A nanobody against a FlgD Ig-like domain

The starting design was a nanobody that lay against the strands and adjoining loops of a FlgD Ig-like domain-containing protein from a Gemmatimonadota bacterium, using both its framework and its CDRs. All structures and outcomes here are a model's predictions, plausible but untested by experiment.

Target sequence: MREDDPPKGFKLEQNYPNPFNPETRIPFTLDESLFEDGEPPAVSIRIFNILTQYVASPVALRVPGGDRLPVLQMEYPAPGRYEAYWDGRDRNGNLVASGIYLVQMTVGGKKDFIKMFVTK

Starting nanobody: QVQLQESGGGLVQAGGSLRLSCAASGSVSSNDTMGWYRQAPGKQRELVAAITGSGRRIYANSVKGRFTISRDNAANTVYLQMNSLKPEDTAVYYCNVVPSRITDDNFSYWGQGTQVTVSS

In silico complex, binder last:
Amino acid sequence: MREDDPPKGFKLEQNYPNPFNPETRIPFTLDESLFEDGEPPAVSIRIFNILTQYVASPVALRVPGGDRLPVLQMEYPAPGRYEAYWDGRDRNGNLVASGIYLVQMTVGGKKDFIKMFVTK
Amino acid sequence: QVQLQESGGGLVQAGGSLRLSCAASGSVSSNDTMGWYRQAPGKQRELVAAITGSGRRIYANSVKGRFTISRDNAANTVYLQMNSLKPEDTAVYYCNVVPSRITDDNFSYWGQGTQVTVSS
């Protein structure tokens, strides 16, 4: 099957541990192509529950000026492999229920997805 | 579009067994994740068991060792064998399919649910 779409320039990788309780790390990569225009790419990562409700965004790790802040429209300085961290809590600070969660990564209007499994 | 129909629920004495079935029709793939969730009154819907496209089985800790998930890919049917049932297992059990390819509007599909009641 021929895919004619150009590469997205980023990839969301499977979280680890998976399944997890209560915390996990979410790796992703940003390719050099995202930096060719001279503007740092803005990255958003959002976590949705099985009922498609937004529950949280993981926090950035080792990003100058953005460390431990939610990955929402966060500008990344260079290509490479990064990780985001999720403590398993929703925006109210409550641990989420066991289940399957969707992780959506958005860069420049393009999206990538993984599934995560929370087992309490 | 995916349609899910659960069967096999009912009333059973503590220590007993039930086997739930869920037949999927429509746009389903052997690569999709199929599973069972349950919801008791006043509680959040929680994962019971899931089976991935690669055959990995995932169980909530509260049912591990007592429940077994299996699937028949030719029949697009997932089963939950529930042994050593306890009153705490009383809930509506929902079948769920999470497509292997996820978009914002196709995260998951649900059945209507089947009641399981465990009495002493």

Numbering is sequential along each chain and follows no antibody scheme. The binder's Tyr37, Asn96, Phe107 and Trp110 gathered around the target's loop residue Ile50. From CDR3, Ile102 lay across the target's Leu102, Phe113 and Lys115, while Asp104 formed a salt bridge with target Lys111. Ile58 in CDR2 covered the target's Pro19 and Phe117.

The first mutant, N96L, replaced the CDR3 asparagine resting against target Ile50. The predicted gain was large, and it became the incumbent. Leu96 met the same isoleucine, probably suiting that nonpolar surface better than an amide, which is costly to bury. Binder Thr52 also reached target Phe117, although hydrogen bonds to the target's Lys115 and Ser98 were lost.

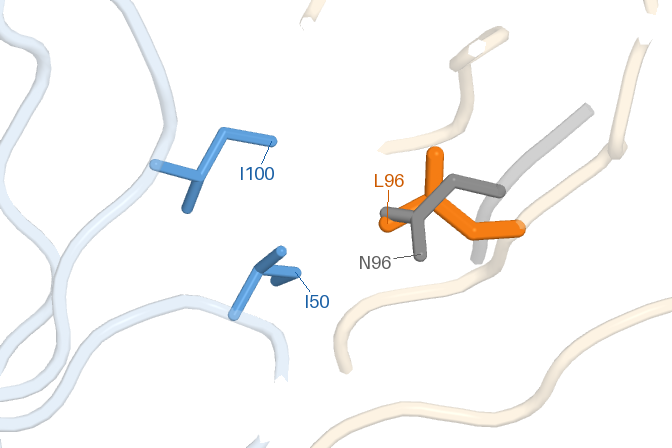
N96L beside target Ile50 and Ile100, with the old side chain gray, the new one orange and target residues blue. In every panel, a dashed line is a polar contact in that particular model; the text goes by what most predictions agree on, which may be fewer bonds.

I58L+D104R changed the CDR2 residue on target Pro19 and Phe117, and the CDR3 aspartate, which now only grazed target Phe113. The pair came out ahead in the prediction and was kept. Leu58 held the same partners, while Arg104 lay against the target's Phe48 and Leu102. Arginine's long aliphatic stem may have covered surface that aspartate could not, though the substitutions were not separated here.

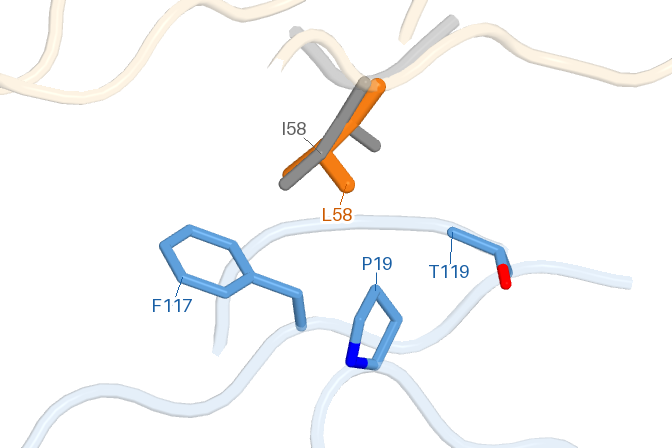
I58L with target Pro19, Phe117 and Thr119.

P99K exchanged a CDR3 proline that just brushed target Lys115. Predicted affinity was lower, so the proline stayed. The lysine made the same marginal contact, leaving the loss unexplained; perhaps proline helped hold the loop's shape.

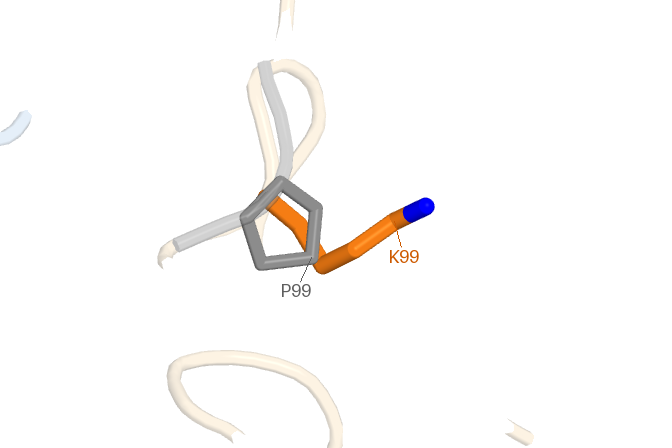
P99K, with no target residue near enough to draw.

In L58Y+L96R, the substitutions fell on the leucine over target Pro19 and Phe117 and the one against target Ile50. This mutant underperformed badly in silico and was dropped. The model could not place it reliably. A buried charge at 96 or a crowded ring at 58 could have been responsible.

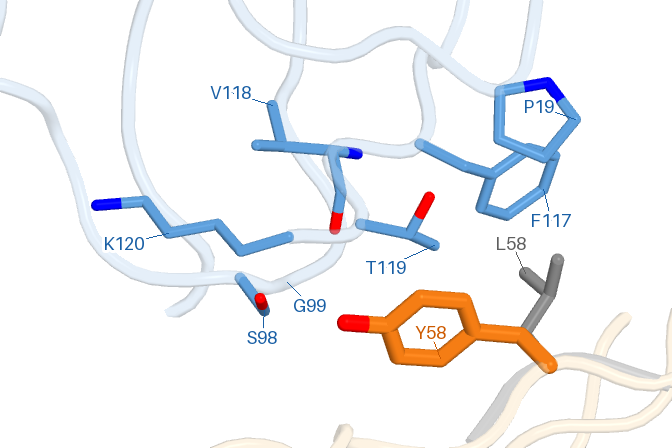
L58Y laid onto the earlier design's pose, with target Pro19, Ser98, Gly99 and Phe117.

A50W+T103I+F107L altered a CDR2 alanine lightly touching target Ile100, a CDR3 threonine on target Phe113, and the phenylalanine spanning the target's Ile50, Thr52, Ile100, Tyr101 and Leu102. A large predicted loss left the incumbent in place. With no trustworthy pose, I could only suspect the missing aromatic ring or the tryptophan's bulk.

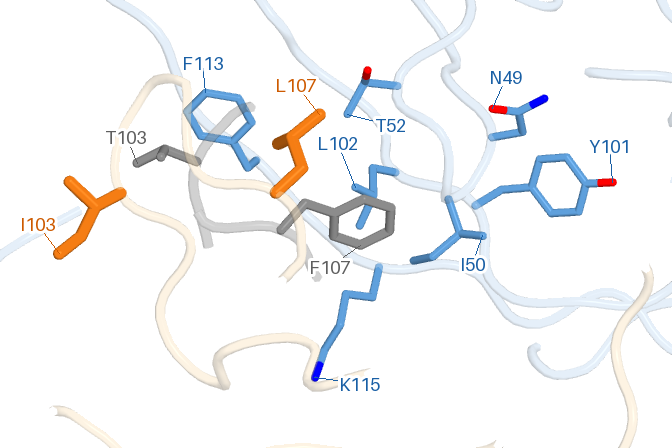
F107L and T103I with target Ile50, Thr52, Tyr101, Leu102 and Phe113.

Next came T33I+L58V+S100N. Thr33 in CDR1 had skimmed the target's Ile100, Lys115 and Phe117, Leu58 had covered its Pro19 and Phe117, and Ser100 in CDR3 had scarcely reached its Lys115. The mutant came out behind in the prediction and was set aside. Ile33 settled against target Lys115 and Phe117, Val58 kept the leucine's partners, and the backbone at 99 and 100 hydrogen-bonded to that lysine. However, CDR3 lost contacts with target Ile100 and Ile114, which may have outweighed these additions.

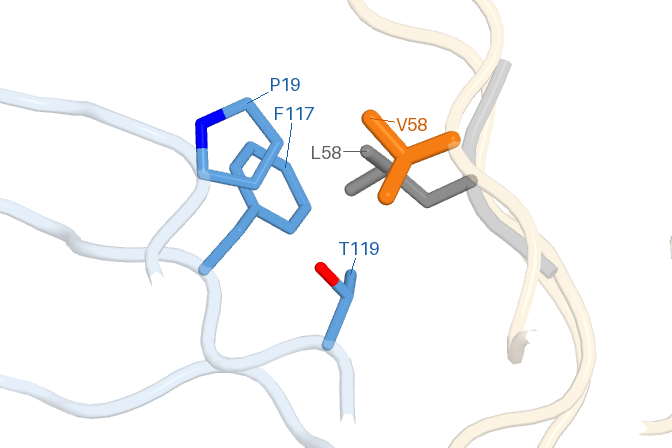
L58V with target Pro19, Phe117 and Thr119.

R56N shortened a CDR2 arginine that leaned on target Pro19. Predicted affinity was about the same, and the incumbent stood. Asn56 made no lasting contact, suggesting that the arginine's had been worth little.

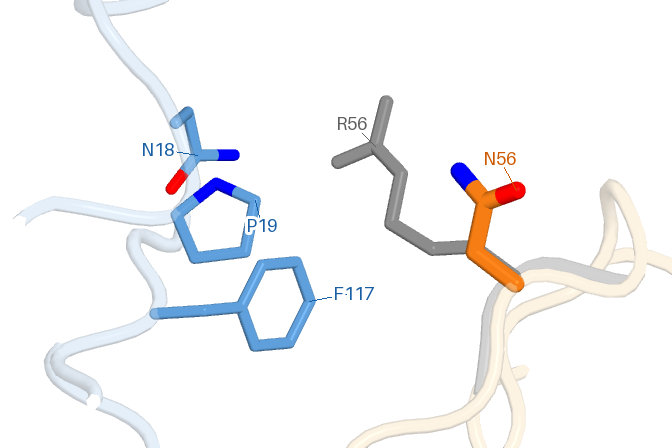
R56N with target Asn18, Pro19 and Phe117.

T52Y+P99W+R104L replaced the CDR2 threonine on target Phe117, the proline near target Lys115, and the arginine on target Phe48 and Leu102. It underperformed in silico and was not kept. Tyr52 stayed on the same phenylalanine, the backbone of Trp99 hydrogen-bonded to the lysine, and Leu104 met the target's Phe48 and Thr52. Binder Ser108 lost its hydrogen bond to the target's Ile50 backbone, so CDR3 may have shifted, though no single substitution could be blamed.

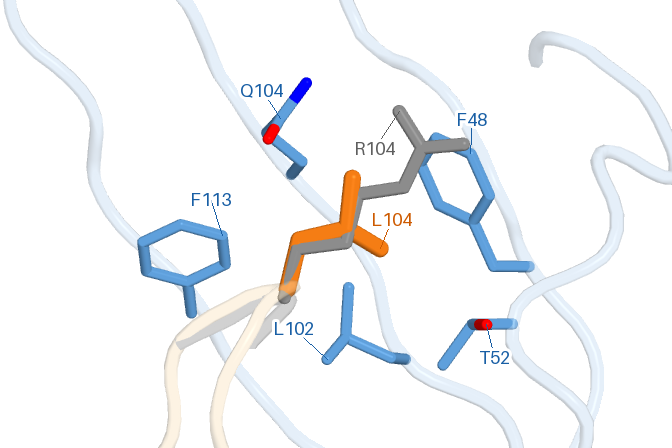
R104L with target Phe48, Thr52, Leu102 and Phe113.

T103V+R104V+F107Y lay wholly within CDR3, where Thr103 touched target Phe113, Arg104 touched target Phe48 and Leu102, and Phe107 occupied the patch between the target's Ile50 and Leu102. Predicted affinity was much lower, and the incumbent remained. Val103 had no stable partner, Val104 moved to target Lys111 and Phe113, and Tyr107 left the target's Ile50, Ile100 and Tyr101 while gaining its Phe113. The added hydroxyl may have fitted that patch poorly, with the shorter residue at 104 another possible cost.

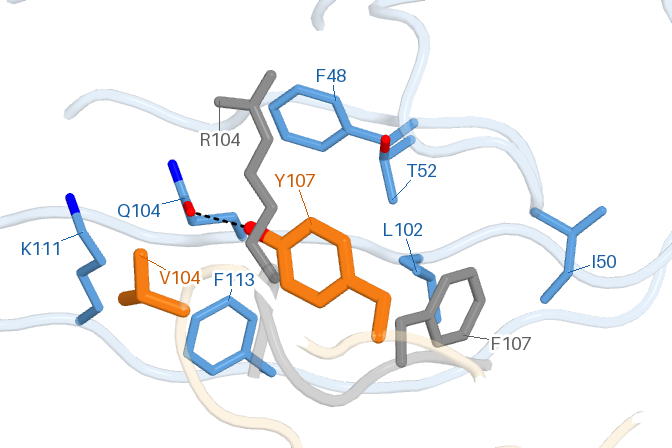
F107Y and R104V with target Phe48, Ile50, Leu102, Lys111 and Phe113.

F107I changed only the ring on that patch. The result was a predicted loss, so phenylalanine stayed. Ile107 retained just the target's Thr52 and Leu102, and binder Ile102 and Ser108 also lost interactions. A smaller, branched side chain apparently could neither span the site nor support the surrounding loop.

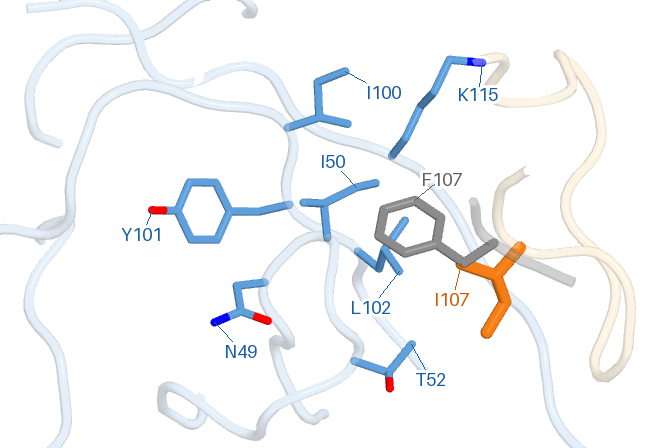
F107I with target Ile50, Thr52, Ile100, Tyr101 and Leu102.

R56G+T103R+S108P replaced the arginine on target Pro19, the threonine on target Phe113, and the CDR3 serine that touched target Ile50 and hydrogen-bonded to its backbone. It outperformed the incumbent in silico, and all three substitutions were carried forward. Gly56 had no persistent contact, Arg103 only grazed target Phe113, and Pro108 rested on target Ile50 without the hydrogen bond. These contacts did not explain the gain. Proline may have stiffened CDR3 in a useful shape, but its effect was not isolated.

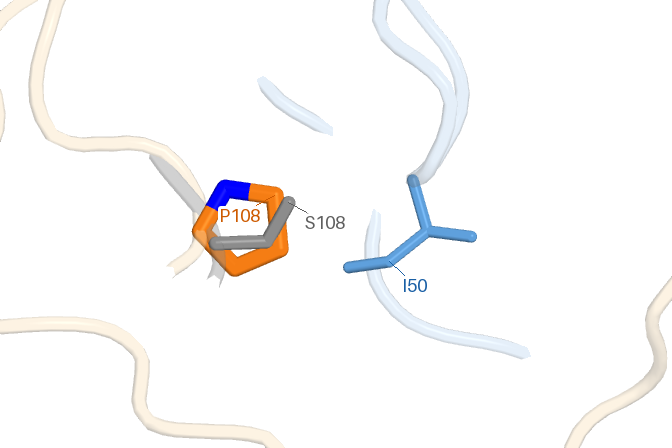
S108P beside target Ile50.

In the new incumbent, Arg104 lay on the target's Phe48 and Phe113 and hydrogen-bonded to its Thr52 backbone. R104E+P108S reversed that charge and restored serine beside target Ile50. The pair came out behind in the prediction and was discarded. Glu104 hardly reached target Phe113, Ser108 touched target Ile50 without regaining its hydrogen bond, and Phe107 slipped off target Ile100 and Tyr101. Either substitution could have loosened the loop.

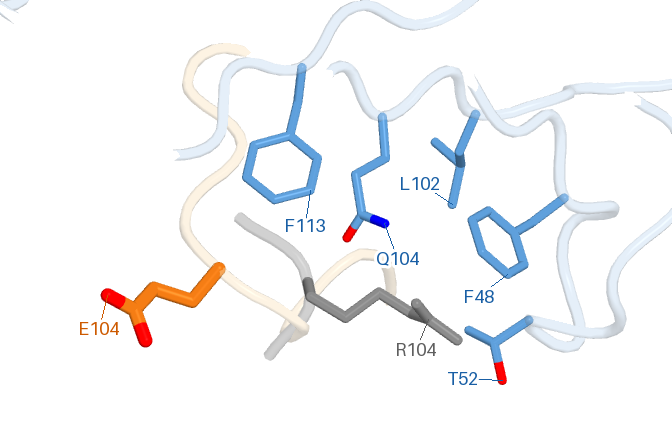
R104E with target Phe48, Thr52, Leu102 and Phe113.

F107L, now alone, replaced the ring lying on the target's Ile50, Ile100, Tyr101 and Leu102. Predicted affinity was lower, and Phe107 was retained. Leu107 merely brushed target Thr52, while Arg104 lost both its hydrogen bond and its contact with target Phe48. Hydrophobicity alone seemed insufficient here.

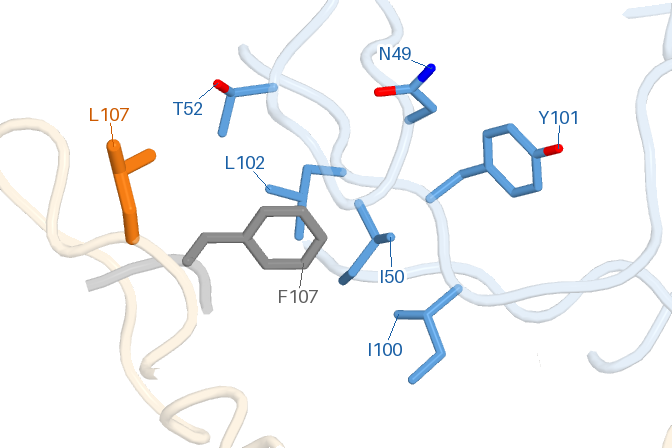
F107L with target Ile50, Thr52, Ile100, Tyr101 and Leu102.

L58I+R101K exchanged the leucine on target Phe117 and a CDR3 arginine on target Met1. The mutant finished about level in the prediction and was not adopted. Ile58 touched both Pro19 and Phe117 of the target, while Lys101 found no regular partner. Either isomer seemed adequate at 58, and the methionine contact looked dispensable.

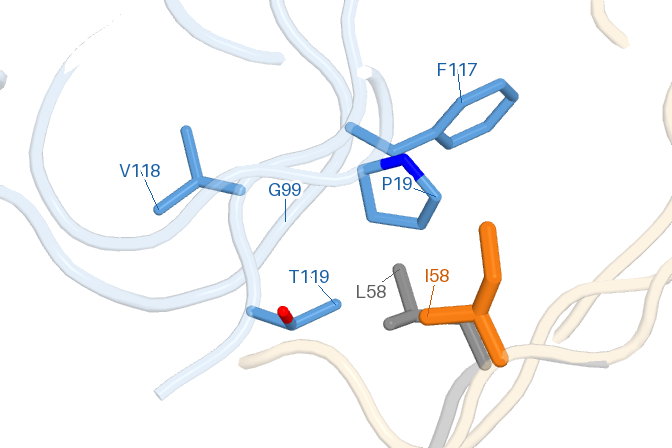
L58I with target Pro19, Gly99 and Phe117.

R104K replaced the arginine engaging the target's Phe48, Phe113 and Thr52 backbone. There was no clear predicted change, so arginine stayed. Lys104 lay across target Phe48, Leu102 and Phe113 without the hydrogen bond, suggesting that length, perhaps with positive charge, mattered more than that bond.

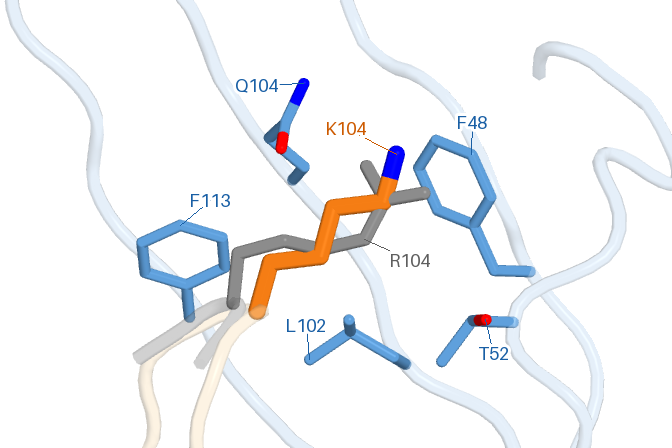
R104K with target Phe48, Thr52, Leu102 and Phe113.

L58D+L96M changed the leucines on target Phe117 and Ile50, respectively. It came out far behind in the prediction. Asp58 only skimmed the target's Phe117, Val118 and Thr119, and Met96 met target Ile100 in place of Ile50. A carboxylate probably suited the aromatic surface poorly, although the methionine may have shared the blame.

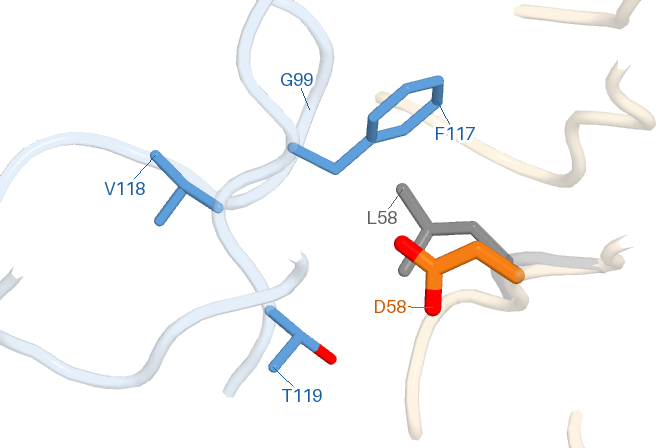
L58D with target Gly99, Phe117, Val118 and Thr119.

The best design therefore carried R56G+I58L+N96L+T103R+D104R+S108P. It had a confidently modelled interface and showed a large predicted gain over the start.

Final nanobody: QVQLQESGGGLVQAGGSLRLSCAASGSVSSNDTMGWYRQAPGKQRELVAAITGSGGRLYANSVKGRFTISRDNAANTVYLQMNSLKPEDTAVYYCLVVPSRIRRDNFPYWGQGTQVTVSS

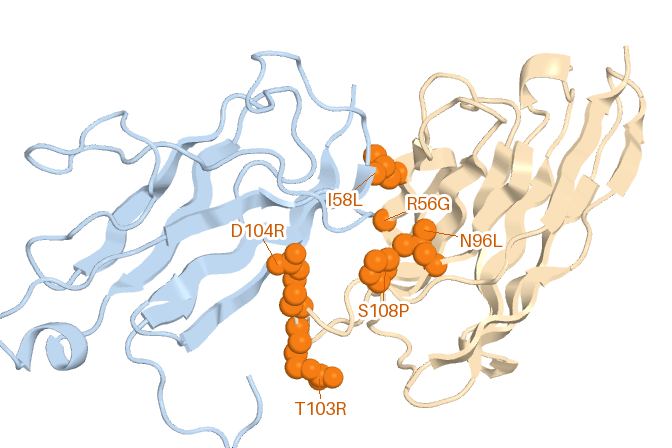
The final complex, with the target pale blue, the binder pale orange and side chains that differ from the start as orange spheres.

The predictions favored a binder that enclosed the target's Ile50 with nonpolar side chains. The clearest evidence was for leucine over asparagine at 96, and for phenylalanine over leucine or isoleucine at 107. Binder Pro108, Tyr37 and Trp110 completed that cluster, while Val98 and Ile102 covered the neighboring strands, though these last four were never varied. Position 104 did best with arginine or lysine reaching toward target Phe48, position 58 with leucine or isoleucine on target Phe117, and position 99 with proline. Contacts from 56 and 101 appeared expendable. Less certainly, because the substitutions came in combinations, the predictions disfavored charge at 58 or 96, tyrosine at 58 or 107, and short or acidic side chains at 104.